# Reshaping an Antibody Interface on PqqD, One Swap at a Time

The target is the pyrroloquinoline quinone biosynthesis peptide chaperone PqqD from Pseudomonadota.

Target sequence: MDNESSAPDQPTLHRAFHVNSHYRLQWEEAQQCHVLLYPEGMVRLSATATEILQRCLEPVTLSALVTRLCAAFADAPADVIAQDVEEFVADALQQGWLVDAG

Starting antibody Fv, heavy chain (HC) then light chain (LC), each numbered sequentially: VH: QVQLKESGPGLVAPSQSLSITCTVSGFSLTKYRVNWIRQPPGKGLEWLGMIFRKGAASYNSALKSRLSITKDNSKSQVFLKMNSLQTDDTARYYCARLASPHFGIELFAYWGQGTLVTVSA VL: DIQMTQTTSSLSASLGDRVTISCRASHDIGGDLNWYQQKPDGTLKLLIYYADDLYSGVPSRFSGSGSGTDYSLTISNLEQEDVATYFCQQETLSRYTFGGGTKLEIK

Modelled complex:
Amino acid sequence: MDNESSAPDQPTLHRAFHVNSHYRLQWEEAQQCHVLLYPEGMVRLSATATEILQRCLEPVTLSALVTRLCAAFADAPADVIAQDVEEFVADALQQGWLVDAG
Amino acid sequence: QVQLKESGPGLVAPSQSLSITCTVSGFSLTKYRVNWIRQPPGKGLEWLGMIFRKGAASYNSALKSRLSITKDNSKSQVFLKMNSLQTDDTARYYCARLASPHFGIELFAYWGQGTLVTVSA
Amino acid sequence: DIQMTQTTSSLSASLGDRVTISCRASHDIGGDLNWYQQKPDGTLKLLIYYADDLYSGVPSRFSGSGSGTDYSLTISNLEQEDVATYFCQQETLSRYTFGGGTKLEIK
């Protein structure tokens, strides 16, 4: 009996995830921003969402993602980056922007 | 209806501590971040900090040593504390909420009316 | 941190005028820029988000433009109710920075 339909929305430190292949992250000249492009349209991305998703194009764990962002944004406090990324990833998994690497 | 309302002391002496409460309604503090912004008279807006859904806080780096932001989810209240007040901490203090719980677009769509705090001997 | 500069601190114009308010970021912010209106009583409202998108309920005489480091807010057909101070704002990784504000008055 397979009952995996209610997978948790919360990331774990050791599970890997990546941008859902339904979407394409790209720069959009008409919008002058990065977007998640999909067959029915696009989602305009904030600077924060762009920085996080660019590092999720290949499978990544939450801990590795936080480490990479802390290295890239050394002026920001590490605990703030960790909390921000954790909340973003949970929301993105729930919305289907990110999926578990399975 | 989303609403935020600040309640503060009005007048505070220098070197004392400021405590302001933001009381929210129409949304849950477990779902949304809340931010604190202030405006000294005749000057611009200064972001002070914010509290995450899980209760950690982020602060303006110039003010971090004097600030504490906490909340009580069950009372729908967010608290700002600022120590070692000086006269240049005189300002109108606002709390504000983003339009959406999701990161994608970071907009301060809902603002309190602000509360004036005067730091004077 | 990213600095946001509104060079013009005060601006006077006549009813019916077209007014442009400028905002410059110290670094490329990728269009993640918002505009706020503060009425004389201190009330703050979101006008424009993501540089050029009009927030719900905002009159169409307001518009935003810009990219990279240079952004502007335009008010066409200025009305008395537009007397206010206008702030630009950006966000990166949950750190928020406002411009210094541009106070708009009717002469």

All structures here were computed, and the effect of each sequence change was inferred from how a structure prediction model judged the interface, not from a binding measurement.

## 1. HC Arg53Thr

Binding of the candidate with HC Arg53Thr was predicted to be worse than that of the template, the starting design, which therefore stayed in place. Arg53 sits in CDR-H2. In the template its side chain formed salt bridges with the target's Glu87 and Asp91, both on a helix, and hydrogen-bonded to the backbone of Glu87, while its own backbone also hydrogen-bonded to Glu87. The model could not place the threonine candidate reliably, so its contacts cannot be read. A likely reason for the loss is charge: threonine is neutral and cannot form a salt bridge with either acid.

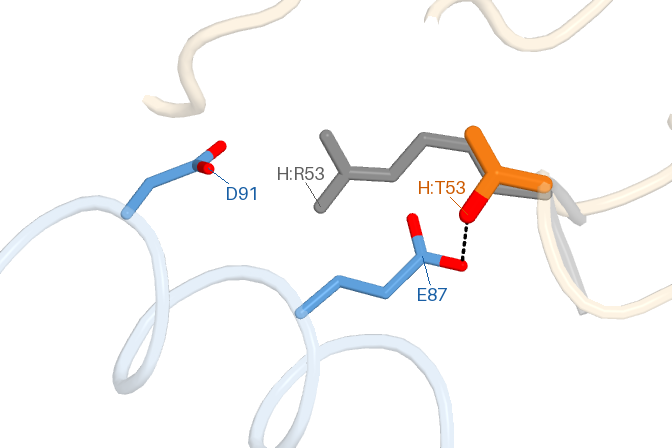
HC Arg53Thr in close-up, with the old side chain in gray, the new one in orange and the target's Glu87 and Asp91 in blue. Only one of the repeated predictions is pictured each time, with dashes for its possible hydrogen bonds; the discussion ignores those that don't recur across predictions.

## 2. HC Phe52Leu

HC Phe52Leu: predicted to bring no change in binding, so the template was kept. Phe52 is the CDR-H2 neighbor of Arg53, and its ring lay against the target's Val80, Gln83, Asp84 and Glu87. Leucine kept only the contact with Gln83. The shorter list did not translate into a weaker prediction, perhaps because leucine is still a fairly large nonpolar side chain.

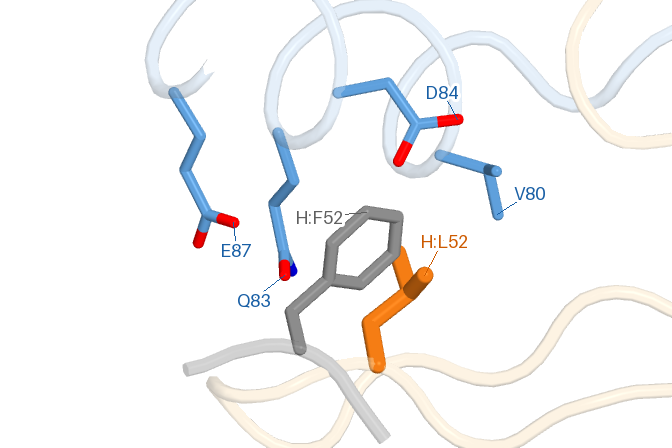
HC Phe52Leu in close-up, with the target's Val80, Gln83, Asp84 and Glu87.

## 3. LC Arg95His

Engineered into the template, the LC Arg95His swap was predicted to preserve binding, and the template did not change. Arg95 belongs to CDR-L3 and made only marginal contact with the target's Ala76 and Pro77, in a loop. Histidine made no lasting contact at all. With so little contact to lose, a neutral result is unsurprising.

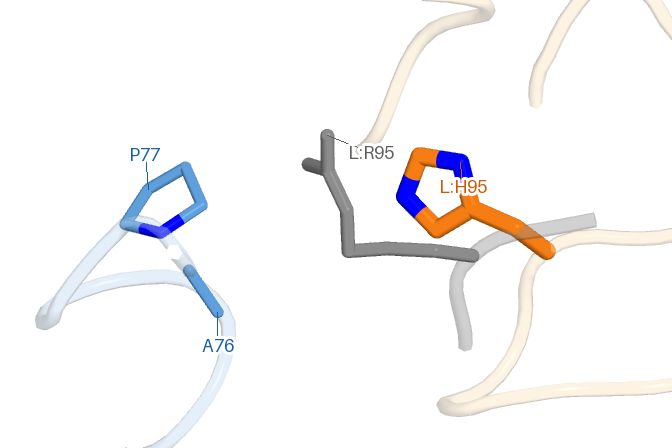
LC Arg95His in close-up, with the target's Ala76 and Pro77.

## 4. LC Arg95Gly

Binding of the candidate with LC Arg95Gly was predicted to be on par with that of the template, which again stayed. This swap removed the whole side chain at the same CDR-L3 position, along with its faint contact with Ala76 and Pro77. There were changes elsewhere: HC Phe103 no longer packed against the target's Asp84 and Phe88, and HC Glu106 came near Asp84, an acid facing an acid. Neither looks helpful, yet the prediction did not move, and the contacts do not explain why.

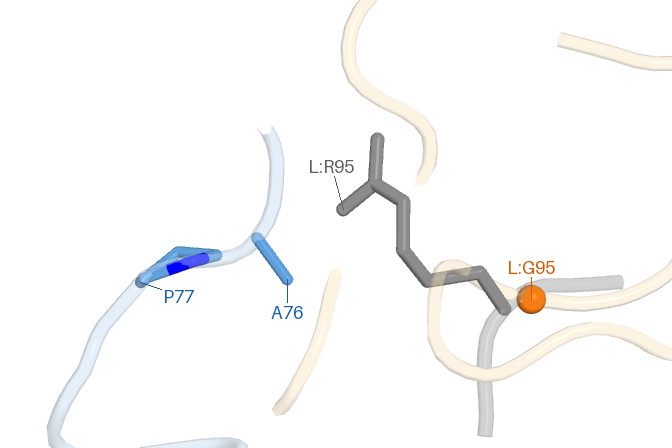
LC Arg95Gly in close-up, with the target's Ala76 and Pro77.

## 5. LC Leu93Thr

LC Leu93Thr: predicted to be a worse binder, so the template was retained. Leu93, also in CDR-L3, packed against the target's Thr48 and Phe73, and its backbone hydrogen-bonded to Thr48. No trustworthy pose emerged for the threonine candidate, so the new contacts are unknown. Threonine is smaller and more polar than leucine, which probably makes it a poorer partner for the aromatic ring of Phe73.

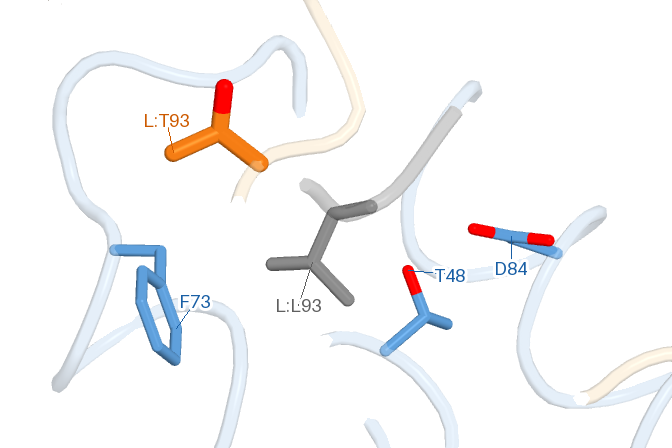
LC Leu93Thr in close-up, the candidate laid onto the earlier design's pose, with the target's Thr48, Phe73 and Asp84.

## 6. HC Pro101Gln

Engineered into the template, the HC Pro101Gln swap was predicted to tighten binding to the target, and the candidate became the new template. Position 101 lies in CDR-H3. Proline only grazed the target's Asp91, and glutamine did no more. The one other recorded difference was a loss, as HC Phe103 stopped packing against Asp84. The direct contacts therefore do not account for the gain.

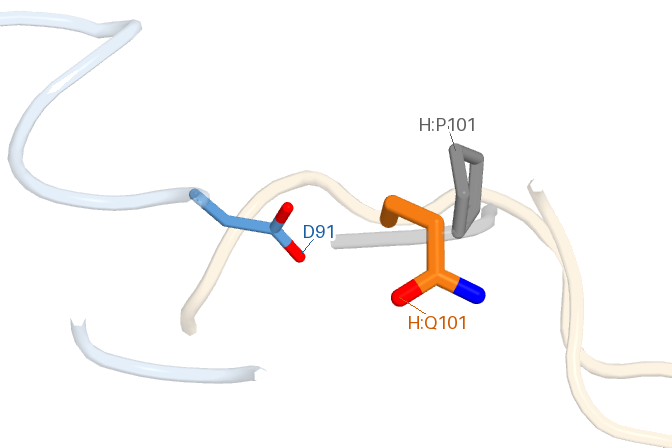
HC Pro101Gln in close-up, with the target's Asp91.

## 7. HC Phe103Val

Binding of the candidate with HC Phe103Val was predicted to be on par with that of the template, now carrying Gln101, and the template was kept. Phe103, in CDR-H3, packed against the target's Phe88, Asp91, Ala92 and Trp97. Valine held on to Phe88 and Asp91, lost the other two, and gained a hydrogen bond from its backbone to Asp91. The smaller nonpolar side chain seems to have been enough here, with the new hydrogen bond perhaps offsetting the lost packing.

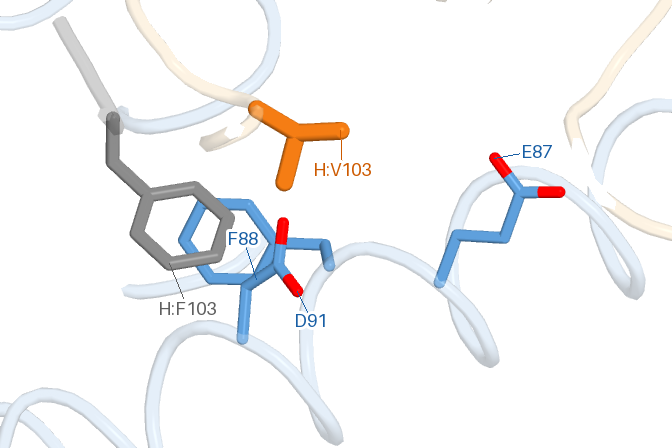
HC Phe103Val in close-up, the old binder laid onto the new pose, with the target's Glu87, Phe88 and Asp91.

## 8. HC Phe52Val

HC Phe52Val: predicted to be a far worse binder, so the template stood. This was a return to the CDR-H2 position where phenylalanine covered Val80, Gln83, Asp84 and Glu87 on the target. The model gave no dependable placement for the valine candidate. Valine is nonpolar, as leucine is, but smaller, so the contrast with the neutral leucine swap suggests that size matters here as well as greasiness. The comparison is not perfect, because the leucine candidate was built before Gln101 was in the template.

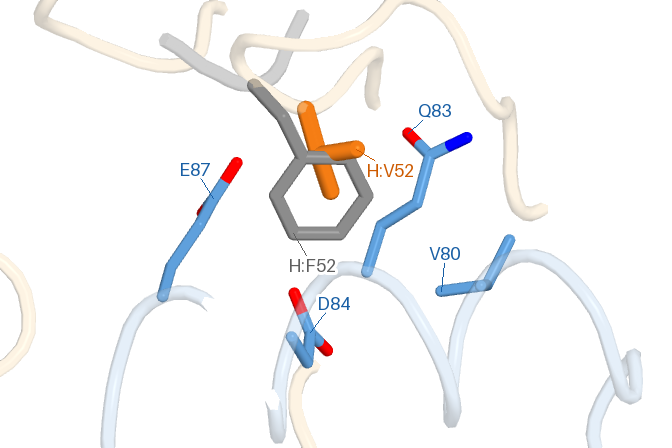
HC Phe52Val in close-up, with the target's Val80, Gln83, Asp84 and Glu87.

## 9. LC Ser94Trp

Engineered into the template, the LC Ser94Trp swap was predicted to tighten binding, and the candidate was carried forward as the new template. Ser94, in CDR-L3, had offered a single hydrogen bond to the target's Asp84. Tryptophan kept a hydrogen bond to Asp84 and also packed against Thr48, Ile52, Leu69, Phe73, Val80, Ile81 and Asp84. Much of that surface is nonpolar, which suits a large aromatic side chain. The whole pose shifted too: HC His102 now packed against Phe88, while LC Tyr50 lost a hydrogen bond to the backbone of Arg44 and LC Glu91 lost one to Thr48. The gain may therefore not belong to the tryptophan contacts alone.

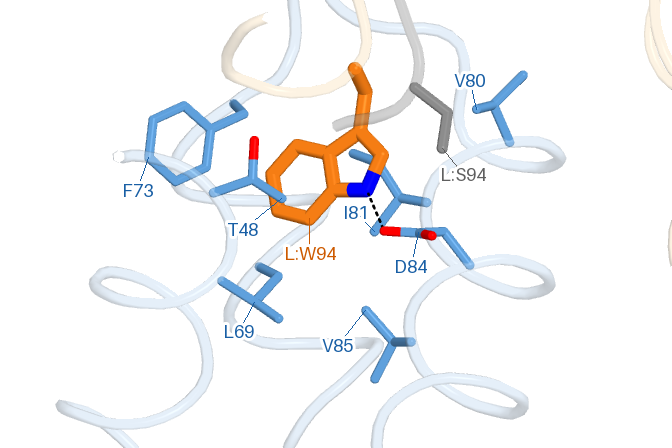
LC Ser94Trp in close-up, with the target's Thr48, Leu69, Phe73, Val80, Ile81, Asp84 and Val85.

## 10. HC Phe52Thr

Binding of the candidate with HC Phe52Thr was predicted to be far worse than that of the template, which was kept. In the shifted pose, Phe52 packed against the target's Gln83, Asp84 and Glu87. Threonine packed against Val80 and Gln83 and hydrogen-bonded to Gln83. Around it, HC Arg33 lost its salt bridge with Glu87, and HC Arg53 lost both of its hydrogen bonds there. New packing by HC Ala56 on Asp79 and HC Ser58 on Pro77 did not make up for this. A small, polar side chain appears to be a poor replacement for the phenyl ring.

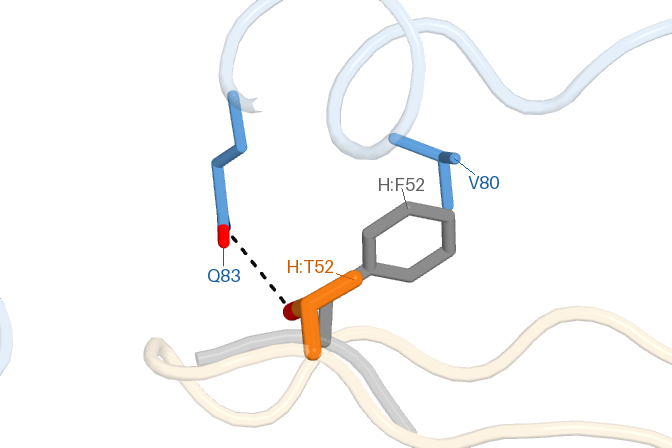
HC Phe52Thr in close-up, the old binder laid onto the new pose, with the target's Val80 and Gln83.

## 11. LC Gly30Tyr

LC Gly30Tyr: predicted to be a far better binder, and so the next template. Gly30 sits in CDR-L1 and had been only marginally in touch with the target's Gln32. Tyrosine packed against Ala47, at the start of a helix. Glycine has no side chain to offer, so the added aromatic surface probably helped. Still, one new packing contact is a thin explanation for so large a predicted gain.

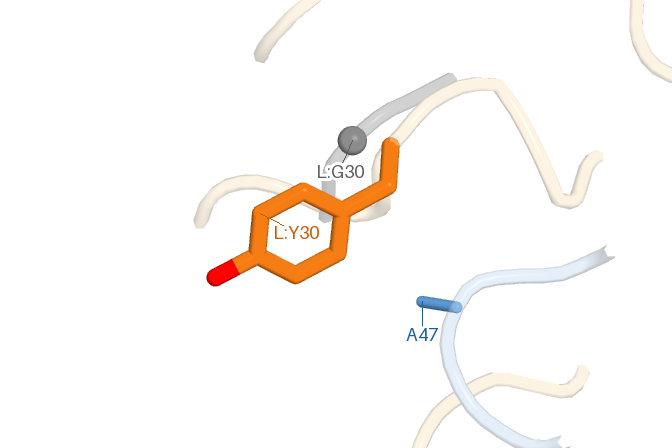
LC Gly30Tyr in close-up, with the target's Ala47.

## 12. HC His102Phe

Engineered into the template, the HC His102Phe swap was predicted to loosen binding to the target, and the template was unchanged. His102, in CDR-H3, packed against the target's Thr48, Asp84 and Phe88 and hydrogen-bonded to Asp84. Phenylalanine kept no lasting contact. Two contacts with Ser46 appeared nearby, packing by HC Ile105 and a hydrogen bond from the LC Tyr50 side chain to the Ser46 backbone, but they did not rescue the prediction. Phenylalanine's side chain cannot hydrogen-bond to an acid as histidine's can, which may be part of the cost.

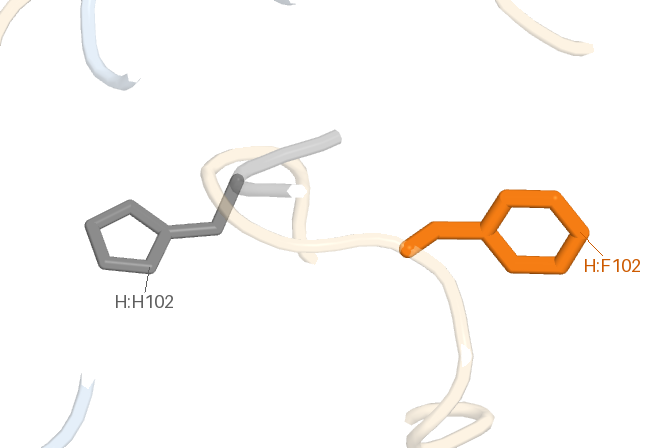
HC His102Phe in close-up, the old binder laid onto the new pose, with no target residue close enough to be drawn.

## 13. LC Arg95Lys

Binding of the candidate with LC Arg95Lys was predicted to be on par with that of the template, so nothing was carried forward. By this stage Arg95 packed against the target's Asp75 and Ala76. Lysine instead formed a salt bridge with Asp75, as its positive charge allows. Meanwhile HC Ser58 lost its packing on Val80, and LC Leu93 lost its packing on Glu51. The gain and the losses may have balanced out.

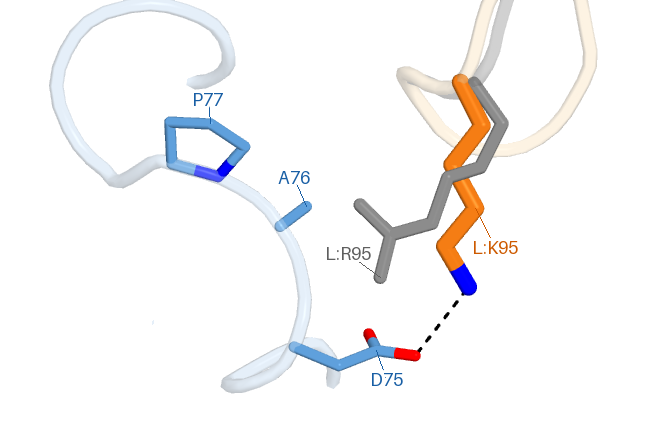
LC Arg95Lys in close-up, with the target's Asp75, Ala76 and Pro77.

## 14. LC Asp32Gly

LC Asp32Gly: predicted to be a worse binder, leaving the template in place. Asp32, in CDR-L1, packed against the target's Ser46, and its side chain hydrogen-bonded to the backbone of Ala47. Glycine made no steady contact, and the hydrogen bond from the LC Tyr50 backbone to Arg44 was lost as well. The simplest inference is that glycine, lacking a polar side chain, could not replace the bond to Ala47.

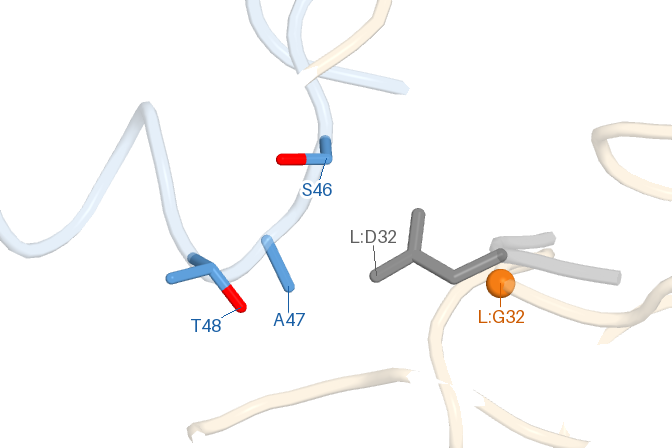
LC Asp32Gly in close-up, with the target's Ser46, Ala47 and Thr48.

## 15. HC Gly104Ile

Engineered into the template, the HC Gly104Ile swap was predicted to loosen binding by a large margin, and the template held. Gly104, in CDR-H3, had no steady contact with the target. Isoleucine came only marginally close to Val43 and Arg44. The LC Tyr50 side chain gained a hydrogen bond to the backbone of Ser46, but LC Leu93 lost its packing on Glu51 and LC Trp94 lost its packing on Val80. The added bulk may have disturbed these neighbors, though the lost contacts look modest beside the size of the drop.

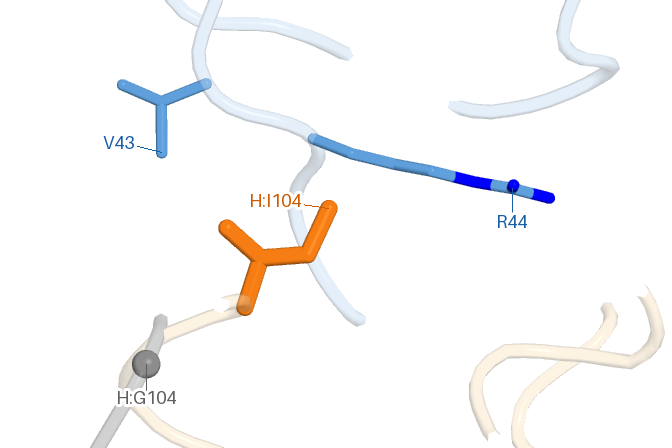
HC Gly104Ile in close-up, the old binder laid onto the new pose, with the target's Val43 and Arg44.

## The final design

The best design overall was the last template, which carried HC Pro101Gln/LC Ser94Trp/LC Gly30Tyr and was predicted to bind far better than the starting design.

Final binder sequence: VH: QVQLKESGPGLVAPSQSLSITCTVSGFSLTKYRVNWIRQPPGKGLEWLGMIFRKGAASYNSALKSRLSITKDNSKSQVFLKMNSLQTDDTARYYCARLASQHFGIELFAYWGQGTLVTVSA VL: DIQMTQTTSSLSASLGDRVTISCRASHDIYGDLNWYQQKPDGTLKLLIYYADDLYSGVPSRFSGSGSGTDYSLTISNLEQEDVATYFCQQETLWRYTFGGGTKLEIK

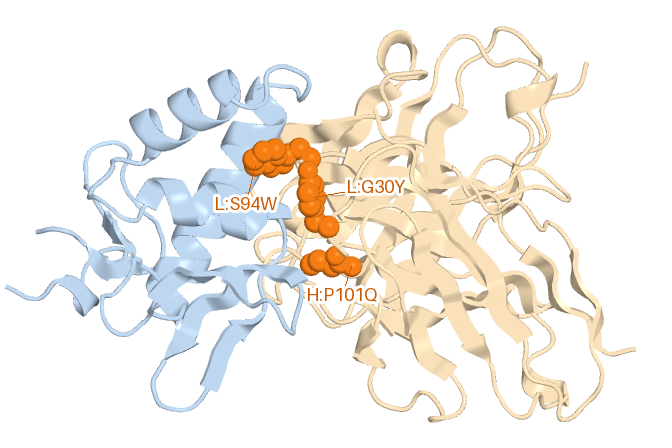
The whole final complex, target in pale blue and binder in pale orange, with the side chains that differ from the start as orange spheres.

## What this target wants from a binder

The predictions favor a binder that meets the acidic helix of PqqD with positive charge. In the final model, HC Arg33 and Arg53 paired with Asp84, Glu87 and Asp91. Only Arg53 was tested, and losing its charge was predicted to hurt. Between these arginines, HC position 52 favors a large nonpolar side chain: phenylalanine and leucine were predicted to be equivalent, while valine and threonine fell far behind.

The light chain favors nonpolar bulk against the neighboring surface. Leucine at 93 was preferred to threonine, and tryptophan at 94 to serine, though the latter came with a shifted pose. Tyrosine at LC 30 was strongly favored over glycine. Polar groups still have their places: Asp32 of the light chain reaching the Ala47 backbone, and His102 of the heavy chain reaching Asp84. LC Asp52 and Asp53 formed salt bridges with the target's Arg44, but neither was tested.

Some positions appear forgiving. LC 95 accepted histidine, glycine and lysine in place of arginine, and HC 103 accepted valine in place of phenylalanine. Glutamine was favored over proline at HC 101, for reasons the contacts leave open.

The predictions advise against small or polar replacements at HC 52 and LC 93, loss of charge at HC 53, phenylalanine at HC 102, glycine at LC 32 and isoleucine at HC 104.